Q: What is the target, and where does the binder sit?

A: The target is the protein component of ribonuclease P from a Marinimicrobia bacterium. The binder, a nanobody, is modelled against a largely helical surface that runs to the target's C-terminus. Structures and outcomes alike come from a prediction model, and nothing is measured in a lab.

Q: Here is the target: MKASKSLYFRDLSFKYSKSSRPEMGLIVSKKYGNAVQRNLFKRRCRSIFKSIIVDRAIGCALVVRPKKRGVTYISIKESFNSIYDKLSN

And here is the starting nanobody: QVKLEESGGGLVQAGGSLRLSCAASGSLSSFFNVGWFRQAPGKEREFVADINIRRGSTYYADSVKGRFTIYRDNYKNTVYLQMNSLKPEDTAVYYCNALSRYSPRSYWGQGTQVTVSS

Folding the sequences together gives this model.
Amino acid sequence: MKASKSLYFRDLSFKYSKSSRPEMGLIVSKKYGNAVQRNLFKRRCRSIFKSIIVDRAIGCALVVRPKKRGVTYISIKESFNSIYDKLSN
Amino acid sequence: QVKLEESGGGLVQAGGSLRLSCAASGSLSSFFNVGWFRQAPGKEREFVADINIRRGSTYYADSVKGRFTIYRDNYKNTVYLQMNSLKPEDTAVYYCNALSRYSPRSYWGQGTQVTVSS
Repeated sequence: MKASKSLYFRDLSFKYSKSSRPEMGLIVSKKYGNAVQRNLFKRRCRSIFKSIIVDRAIGCALVVRPKKRGVTYISIKESFNSIYDKLSN
Repeated sequence: QVKLEESGGGLVQAGGSLRLSCAASGSLSSFFNVGWFRQAPGKEREFVADINIRRGSTYYADSVKGRFTIYRDNYKNTVYLQMNSLKPEDTAVYYCNALSRYSPRSYWGQGTQVTVSS
């Protein structure tokens, strides 16, 4: 049975559910910015997901959306740290 | 440039205890998380334990829950791993890893050998 939860941390929104392996989807609309800006956001999310979630073997599936333009690297990292903290109980 | 120095490894009988230390050359507050990984010969490196520096929350691999405790001393800029009830399968090189708060960079120590004899 599949269950998902919505969580909001400053500049990002997450949907998450339990999974046997770490997975992530990114939804970045054209309202976020041009292709360069969207790709930069995606690359940062993937890097942070690997270091915080994948490398620590957290079994979750995430769907991530930015809530505003110009989300900074540290804002992304703090948001993922908040998810990690919640998932680790 | 940050350096991590592990210490506290050694040879111990099954059921014994060891405490590993990971001393940082700078303030722990520059890190997001500090944790321990281990690698036995011929196996992939695996996660052991992690502590969030600012919140103090901890996370453990299932294989070590209830036996290992991770904690920090912000004054000494050191993270500890207390390992109790050690088993031969805990034998590995243990590595400290620190995630930078401000960049994707992470730092690894050189490792400390833990050997648990039966």

Numbering each chain sequentially, what touches what?

A: The binder's Asp50 forms a salt bridge with target Arg56 and a hydrogen bond to Tyr84. CDR1 lies against target Lys77, Asn81 and Tyr84, while CDR3 reaches Arg56, Tyr73 and Lys77. This design is the first reference, meaning the best so far, from which each new design is made.

Q: What does S100A do in CDR3?

A: It is predicted to be tolerated, and the reference stays. Serine and alanine both hydrogen-bond to target Lys77 through the backbone, which needs no side-chain hydroxyl.

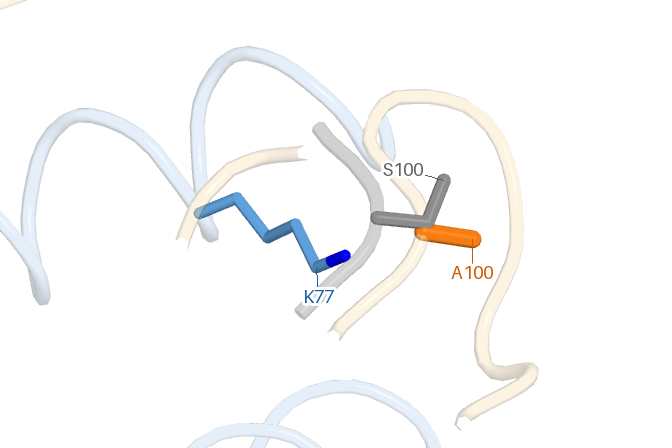
S100A beside target Lys77, with the old side chain gray, the new one orange and target residues blue. These views use one predicted model apiece and draw its polar contacts as dashes; only those that persist from model to model count as bonds in the text.

Q: And N33L, in CDR1?

A: Predicted affinity is much higher, and this becomes the reference. Like asparagine, leucine rests against target Tyr84, but a nonpolar side chain probably suits the aromatic ring better. The backbone of binder Arg101 also gains a hydrogen bond to target Asn81.

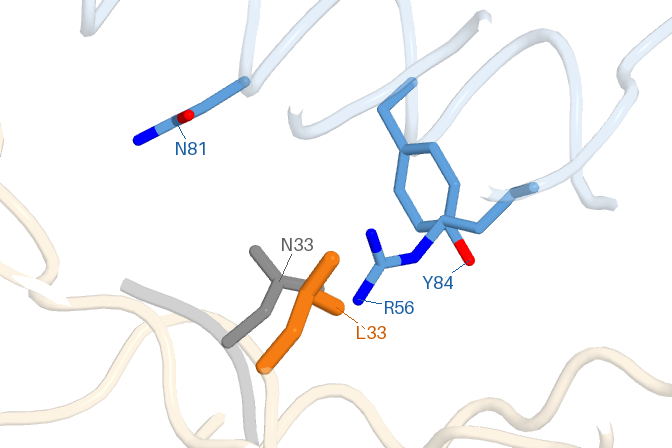
N33L with target Arg56, Asn81 and Tyr84.

Q: What about L33I?

A: The modelled interaction gets far weaker. Leucine lies against target Tyr84, whereas the isoleucine design cannot be placed reliably. The two are equally large and similarly hydrophobic, so branching next to the backbone may be the problem.

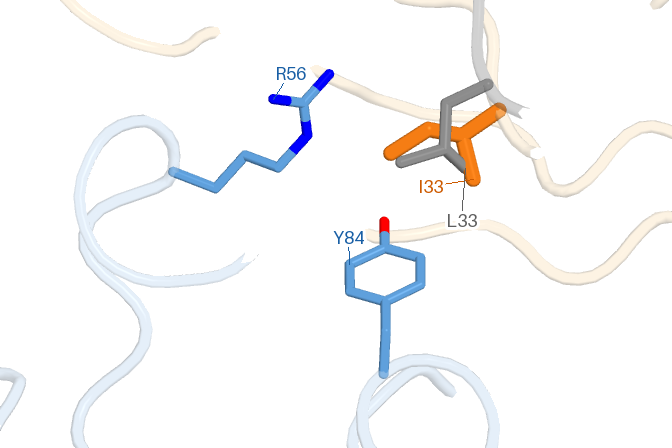
L33I with target Arg56 and Tyr84.

Q: How does F32V fare next door?

A: Computed binding goes down. Phenylalanine covers target Asn81, Tyr84 and Asp85, while valine touches only Lys77. Hydrogen bonds from binder Asn52 and Arg101 disappear, and new contacts, including a salt bridge from binder Arg54 to target Glu78, apparently do not make up for the missing ring.

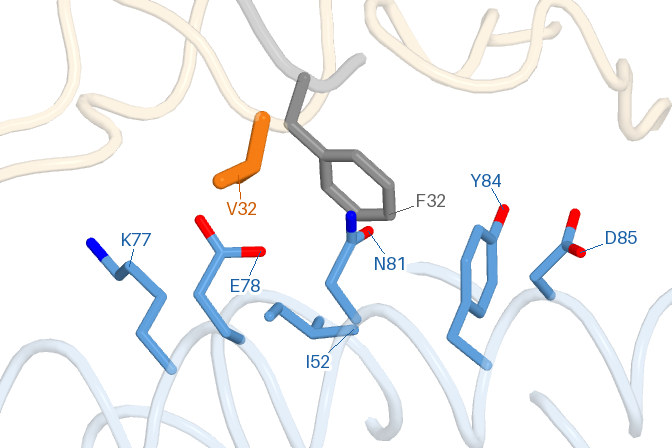
F32V with target Lys77, Asn81, Tyr84 and Asp85.

Q: What happens with S103K?

A: It is predicted to be very damaging. This CDR3 serine only grazes target Tyr73 and Lys77, yet with lysine no dependable complex emerges. A long, positive side chain near Lys77 could be unfavorable, though the contacts do not settle it.

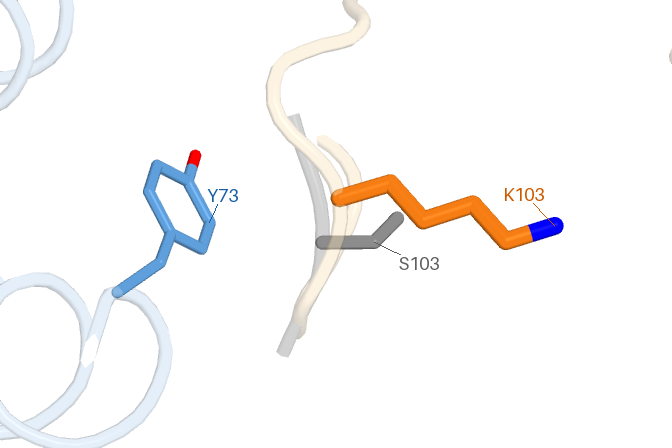
S103K beside target Tyr73.

Q: And L33D/Y102W/P104L together?

A: Predicted affinity is far lower. In the reference these positions touch target Tyr84, Glu78 and Tyr73, respectively, but the new design has no trustworthy placement. A charge replacing Leu33 is one suspect, although none of the three mutations is isolated.

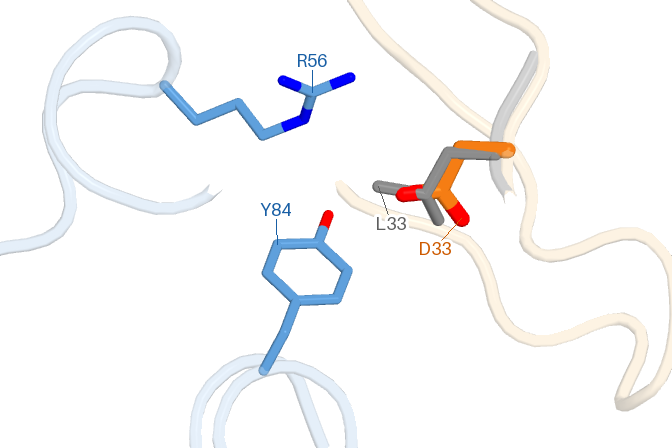
L33D laid onto the earlier pose, with target Arg56 and Tyr84.

Q: What does Y59F do in CDR2?

A: The modelled interaction gets stronger, so Phe59 joins Leu33 in the reference. Both rings lie against target Ile58 and Ser88. Dropping the hydroxyl may suit the nonpolar surface of Ile58, but the unchanged contacts offer no firm explanation.

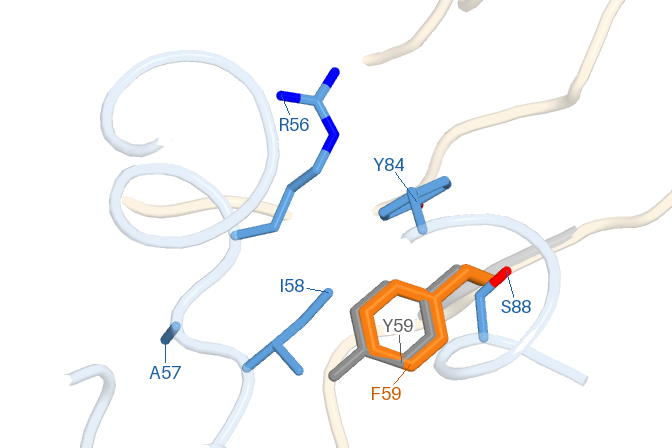
Y59F with target Ile58, Tyr84 and Ser88.

Q: How about L33I/N52K/L99N?

A: Computed binding goes down sharply, and the nanobody sits differently. Its residue 33 moves from target Tyr84 to Phe9, and its residue 99 leaves Ser51 for Leu7, Phe9 and the backbone of Tyr8. Binder Lys52 turns a hydrogen bond with target Asp85 into a salt bridge, but an attractive pair in a rearranged complex need not mean progress.

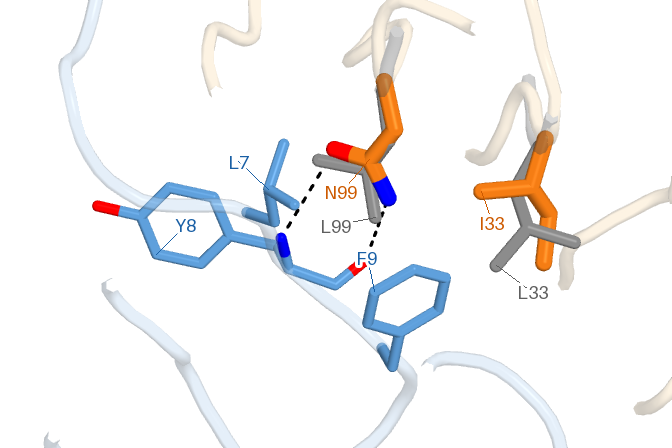
L99N and L33I in overlaid binders, with target Leu7, Tyr8 and Phe9.

Q: What follows from D50G?

A: Predicted affinity is much lower. Glycine gives up this CDR2 aspartate's salt bridge to target Arg56 and its hydrogen bond to Tyr84. Binder Phe37, Asn97 and Leu99 pick up contacts with Arg56, but none supplies a negative charge, which may be why they fail to compensate.

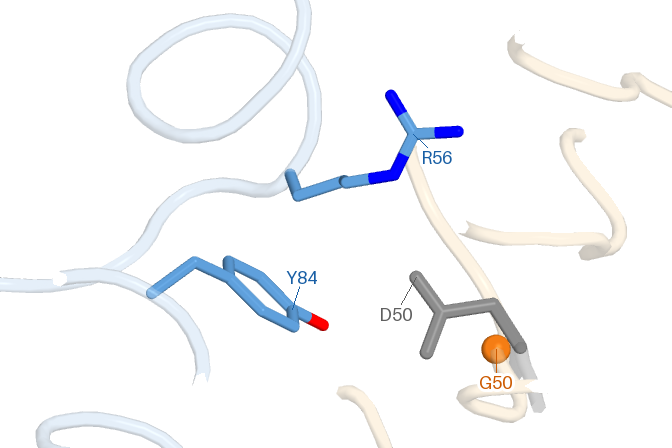
D50G with target Arg56 and Tyr84.

Q: And R55L, in the same loop?

A: Computed binding is about level, and the reference keeps arginine. There it leans on target Asp85, which leucine hardly reaches, so that contact seems to contribute little.

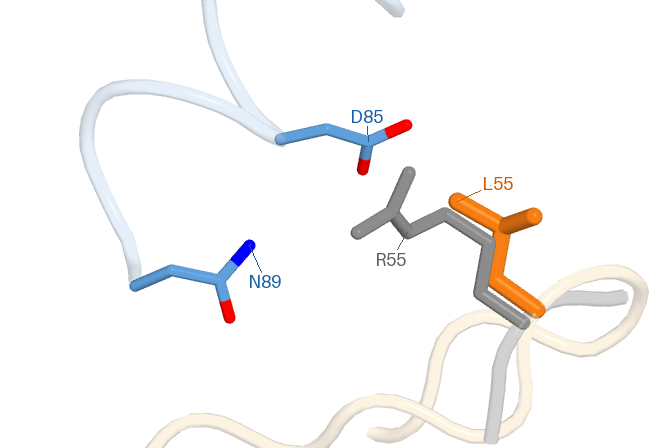
R55L with target Asp85 and Asn89.

Q: What about N52F?

A: The modelled interaction gets much weaker. This CDR2 asparagine hydrogen-bonds to target Asp85, whereas phenylalanine presses against Tyr84 and Asp85. Binder Phe32 loses touch with target Ile52 and Tyr84, suggesting that the added ring disturbs its neighbors, despite new hydrogen bonds from binder Ser57 and Ser103.

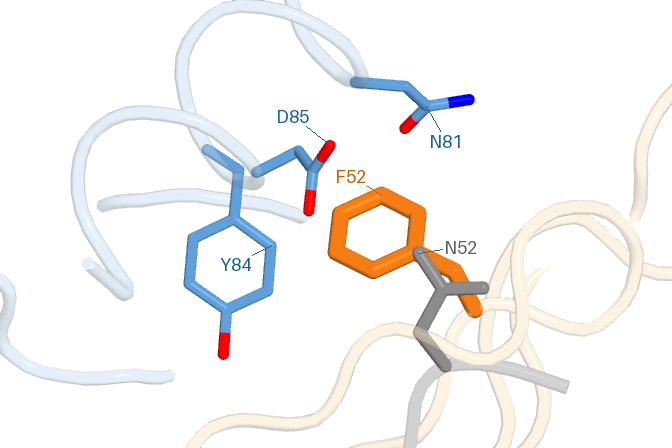
N52F with target Asn81, Tyr84 and Asp85.

Q: How does D50A/L99F/Y102F turn out?

A: The combination is predicted to be severely damaging. The original residues contact target Arg56, Tyr84, Ser51 and Glu78, while the new design finds no convincing arrangement. Losing Asp50 could be enough, given D50G, but the other mutations may contribute.

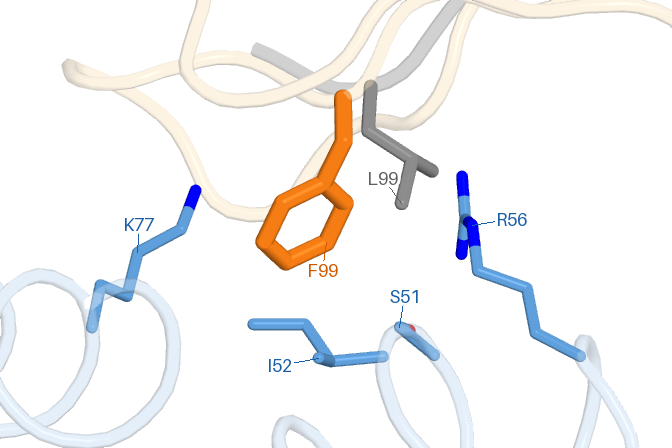
L99F with target Ser51, Ile52, Arg56 and Lys77.

Q: And F32Y/N52P/P104G?

A: Computed binding goes far down. In the reference, Phe32 meets target Ile52, Asn81 and Tyr84, Asn52 bonds to target Asp85, and Pro104 touches target Tyr73. The mutant complex is too uncertain to read. Adding one proline and removing another could reshape the loops, but no single cause can be assigned.

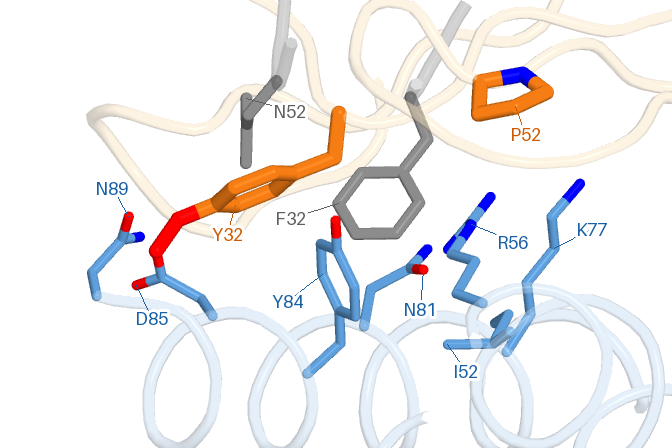
F32Y and N52P with target Ile52, Asn81, Tyr84 and Asp85.

Q: What does L99K do in CDR3?

A: Predicted affinity is far lower. Lysine keeps leucine's contact with target Ser51 and adds a salt bridge to Asp55. However, binder Phe32 comes off target Tyr84, and hydrogen bonds to target Asp85 and Asn81 vanish. Those shifts, or a positive charge near target Arg56, may outweigh the new pair.

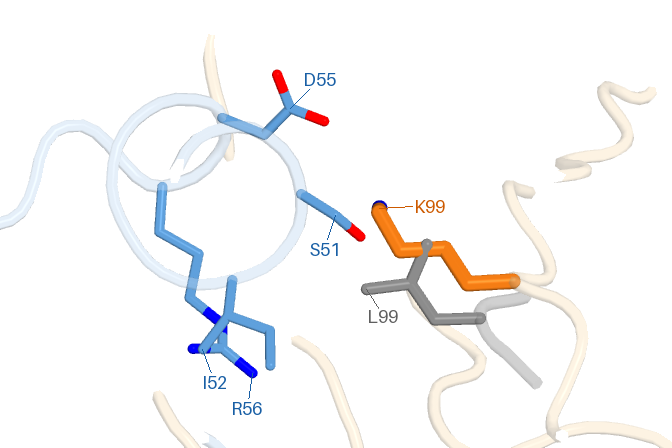
L99K with target Ser51, Asp55 and Arg56.

Q: What about the charge reversal R101E?

A: It is predicted to be tolerated, with no gain to carry forward. Arginine's backbone bonds to target Asn81, while glutamate makes a backbone hydrogen bond and a salt bridge with Lys77. It also sits near the negative target Glu78, so attraction and repulsion may cancel.

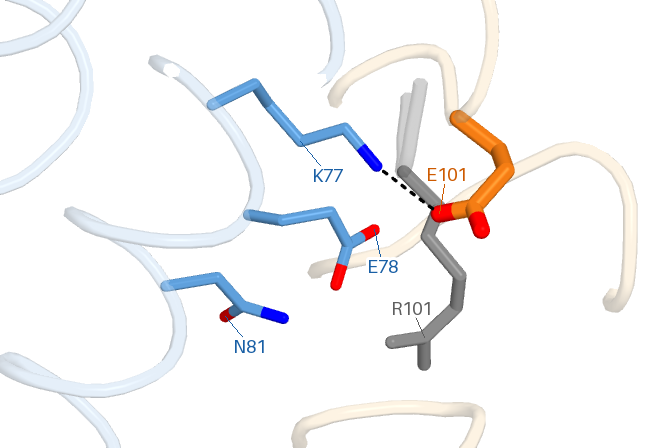
R101E with target Lys77, Glu78 and Asn81.

Q: How does L33Y compare with the reference?

A: The modelled interaction gets much weaker. Leucine's contact with target Tyr84 gives way to a complex with no reliable geometry. Tyrosine may simply be too large for the space.

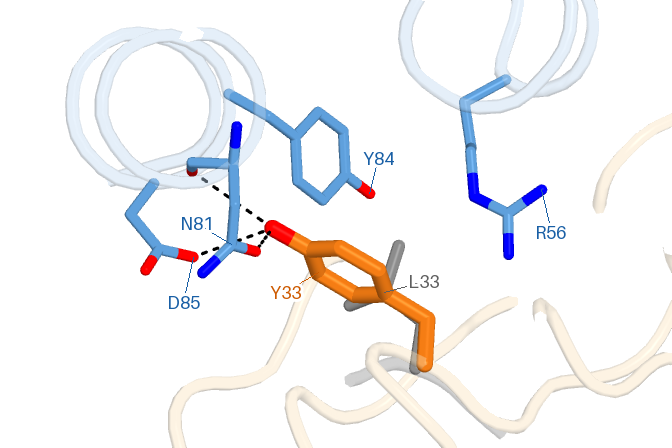
L33Y with target Arg56, Asn81, Tyr84 and Asp85.

Q: And N52Y?

A: Computed binding goes down steeply. Asparagine bonds to target Asp85, but the tyrosine design cannot be positioned with confidence. Together with N52F, this suggests that an aromatic ring fits poorly here.

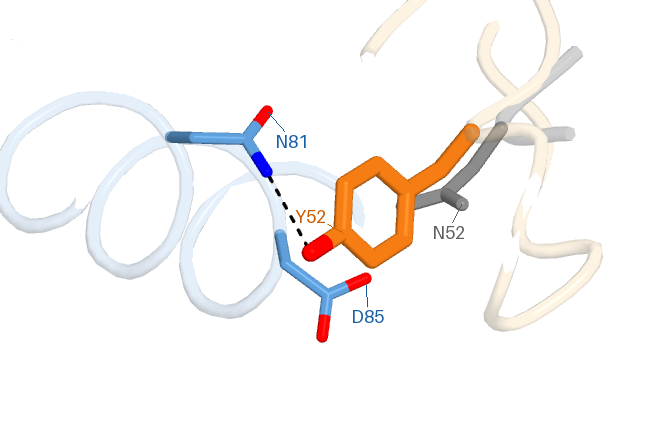
N52Y with target Asn81 and Asp85.

Q: What happens with F32W/R54A/R105D?

A: It is predicted to be advantageous, and all three mutations enter the reference. Phenylalanine touches target Ile52, Asn81 and Tyr84. Tryptophan leaves Tyr84 but spans Ile48, Ile52, Lys77 and Asn81, and hydrogen-bonds to Asn81. Binder positions 54 and 105 have no stable target contact before or after.

Elsewhere, binder Asn52 switches its hydrogen bond from target Asp85 to Asn81, and binder Ser57 and Thr58 gain bonds to Asp85 and Asn89, while binder Arg101 and Tyr102 lose contacts. The larger ring is a plausible contributor, but removing two arginines could also help against a positively charged target, so the credit stays with the set.

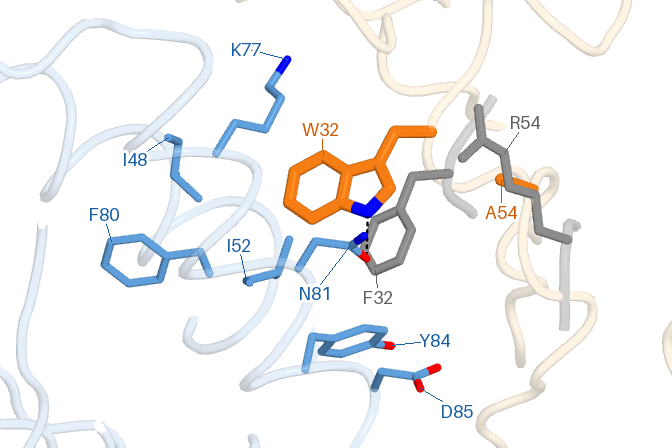
F32W and R54A with target Ile48, Ile52, Lys77, Asn81 and Tyr84.

Q: What does D50I do?

A: Predicted affinity is much lower. Aspartate pairs with target Arg56 and both touches and hydrogen-bonds to Tyr84, while the isoleucine design yields no credible complex. As with glycine, losing the carboxylate is the likely cause.

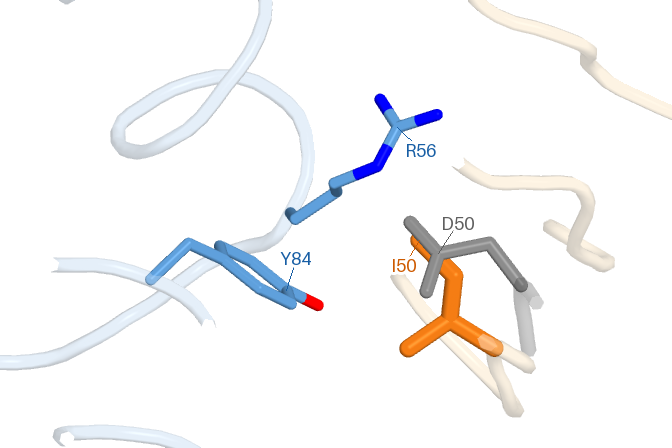
D50I with target Arg56 and Tyr84.

Q: Which design comes out best overall?

A: The one carrying F32W/N33L/R54A/Y59F/R105D, with a confidently modelled interface and far higher predicted affinity than the start. Its sequence is: QVKLEESGGGLVQAGGSLRLSCAASGSLSSFWLVGWFRQAPGKEREFVADINIARGSTFYADSVKGRFTIYRDNYKNTVYLQMNSLKPEDTAVYYCNALSRYSPDSYWGQGTQVTVSS

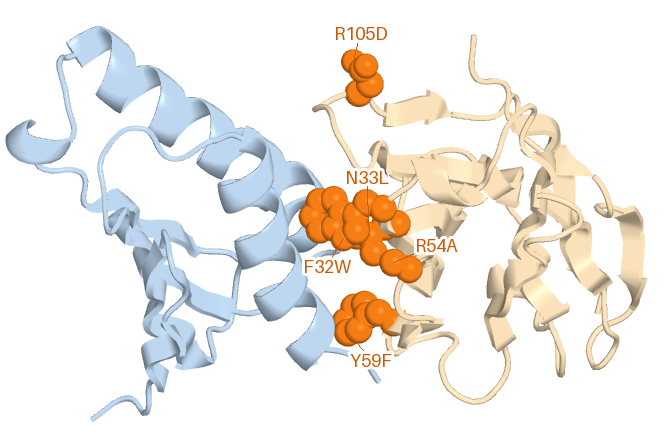
The whole final complex, with the target pale blue, the binder pale orange and side chains that differ from the start as orange spheres.

Q: So what does this target want from a binder?

A: The predictions favor a charged anchor with well-fitted nonpolar residues around it. On the binder, that means aspartate at 50 for target Arg56 and Tyr84, leucine at 33 against Tyr84, and phenylalanine at 59 against Ile58 and Ser88. They also favor a large aromatic at 32, tryptophan in the best design, and a small, polar asparagine at 52 near target Asn81 and Asp85.

Binder positions 55, 100 and 101 each accept the one substitution made there. The predictions argue against removing the charge at 50, shrinking 32 to valine, or placing isoleucine or tyrosine at 33 and aromatics at 52. They also disfavor lysine at 103, and at 99 even though it forms a salt bridge there.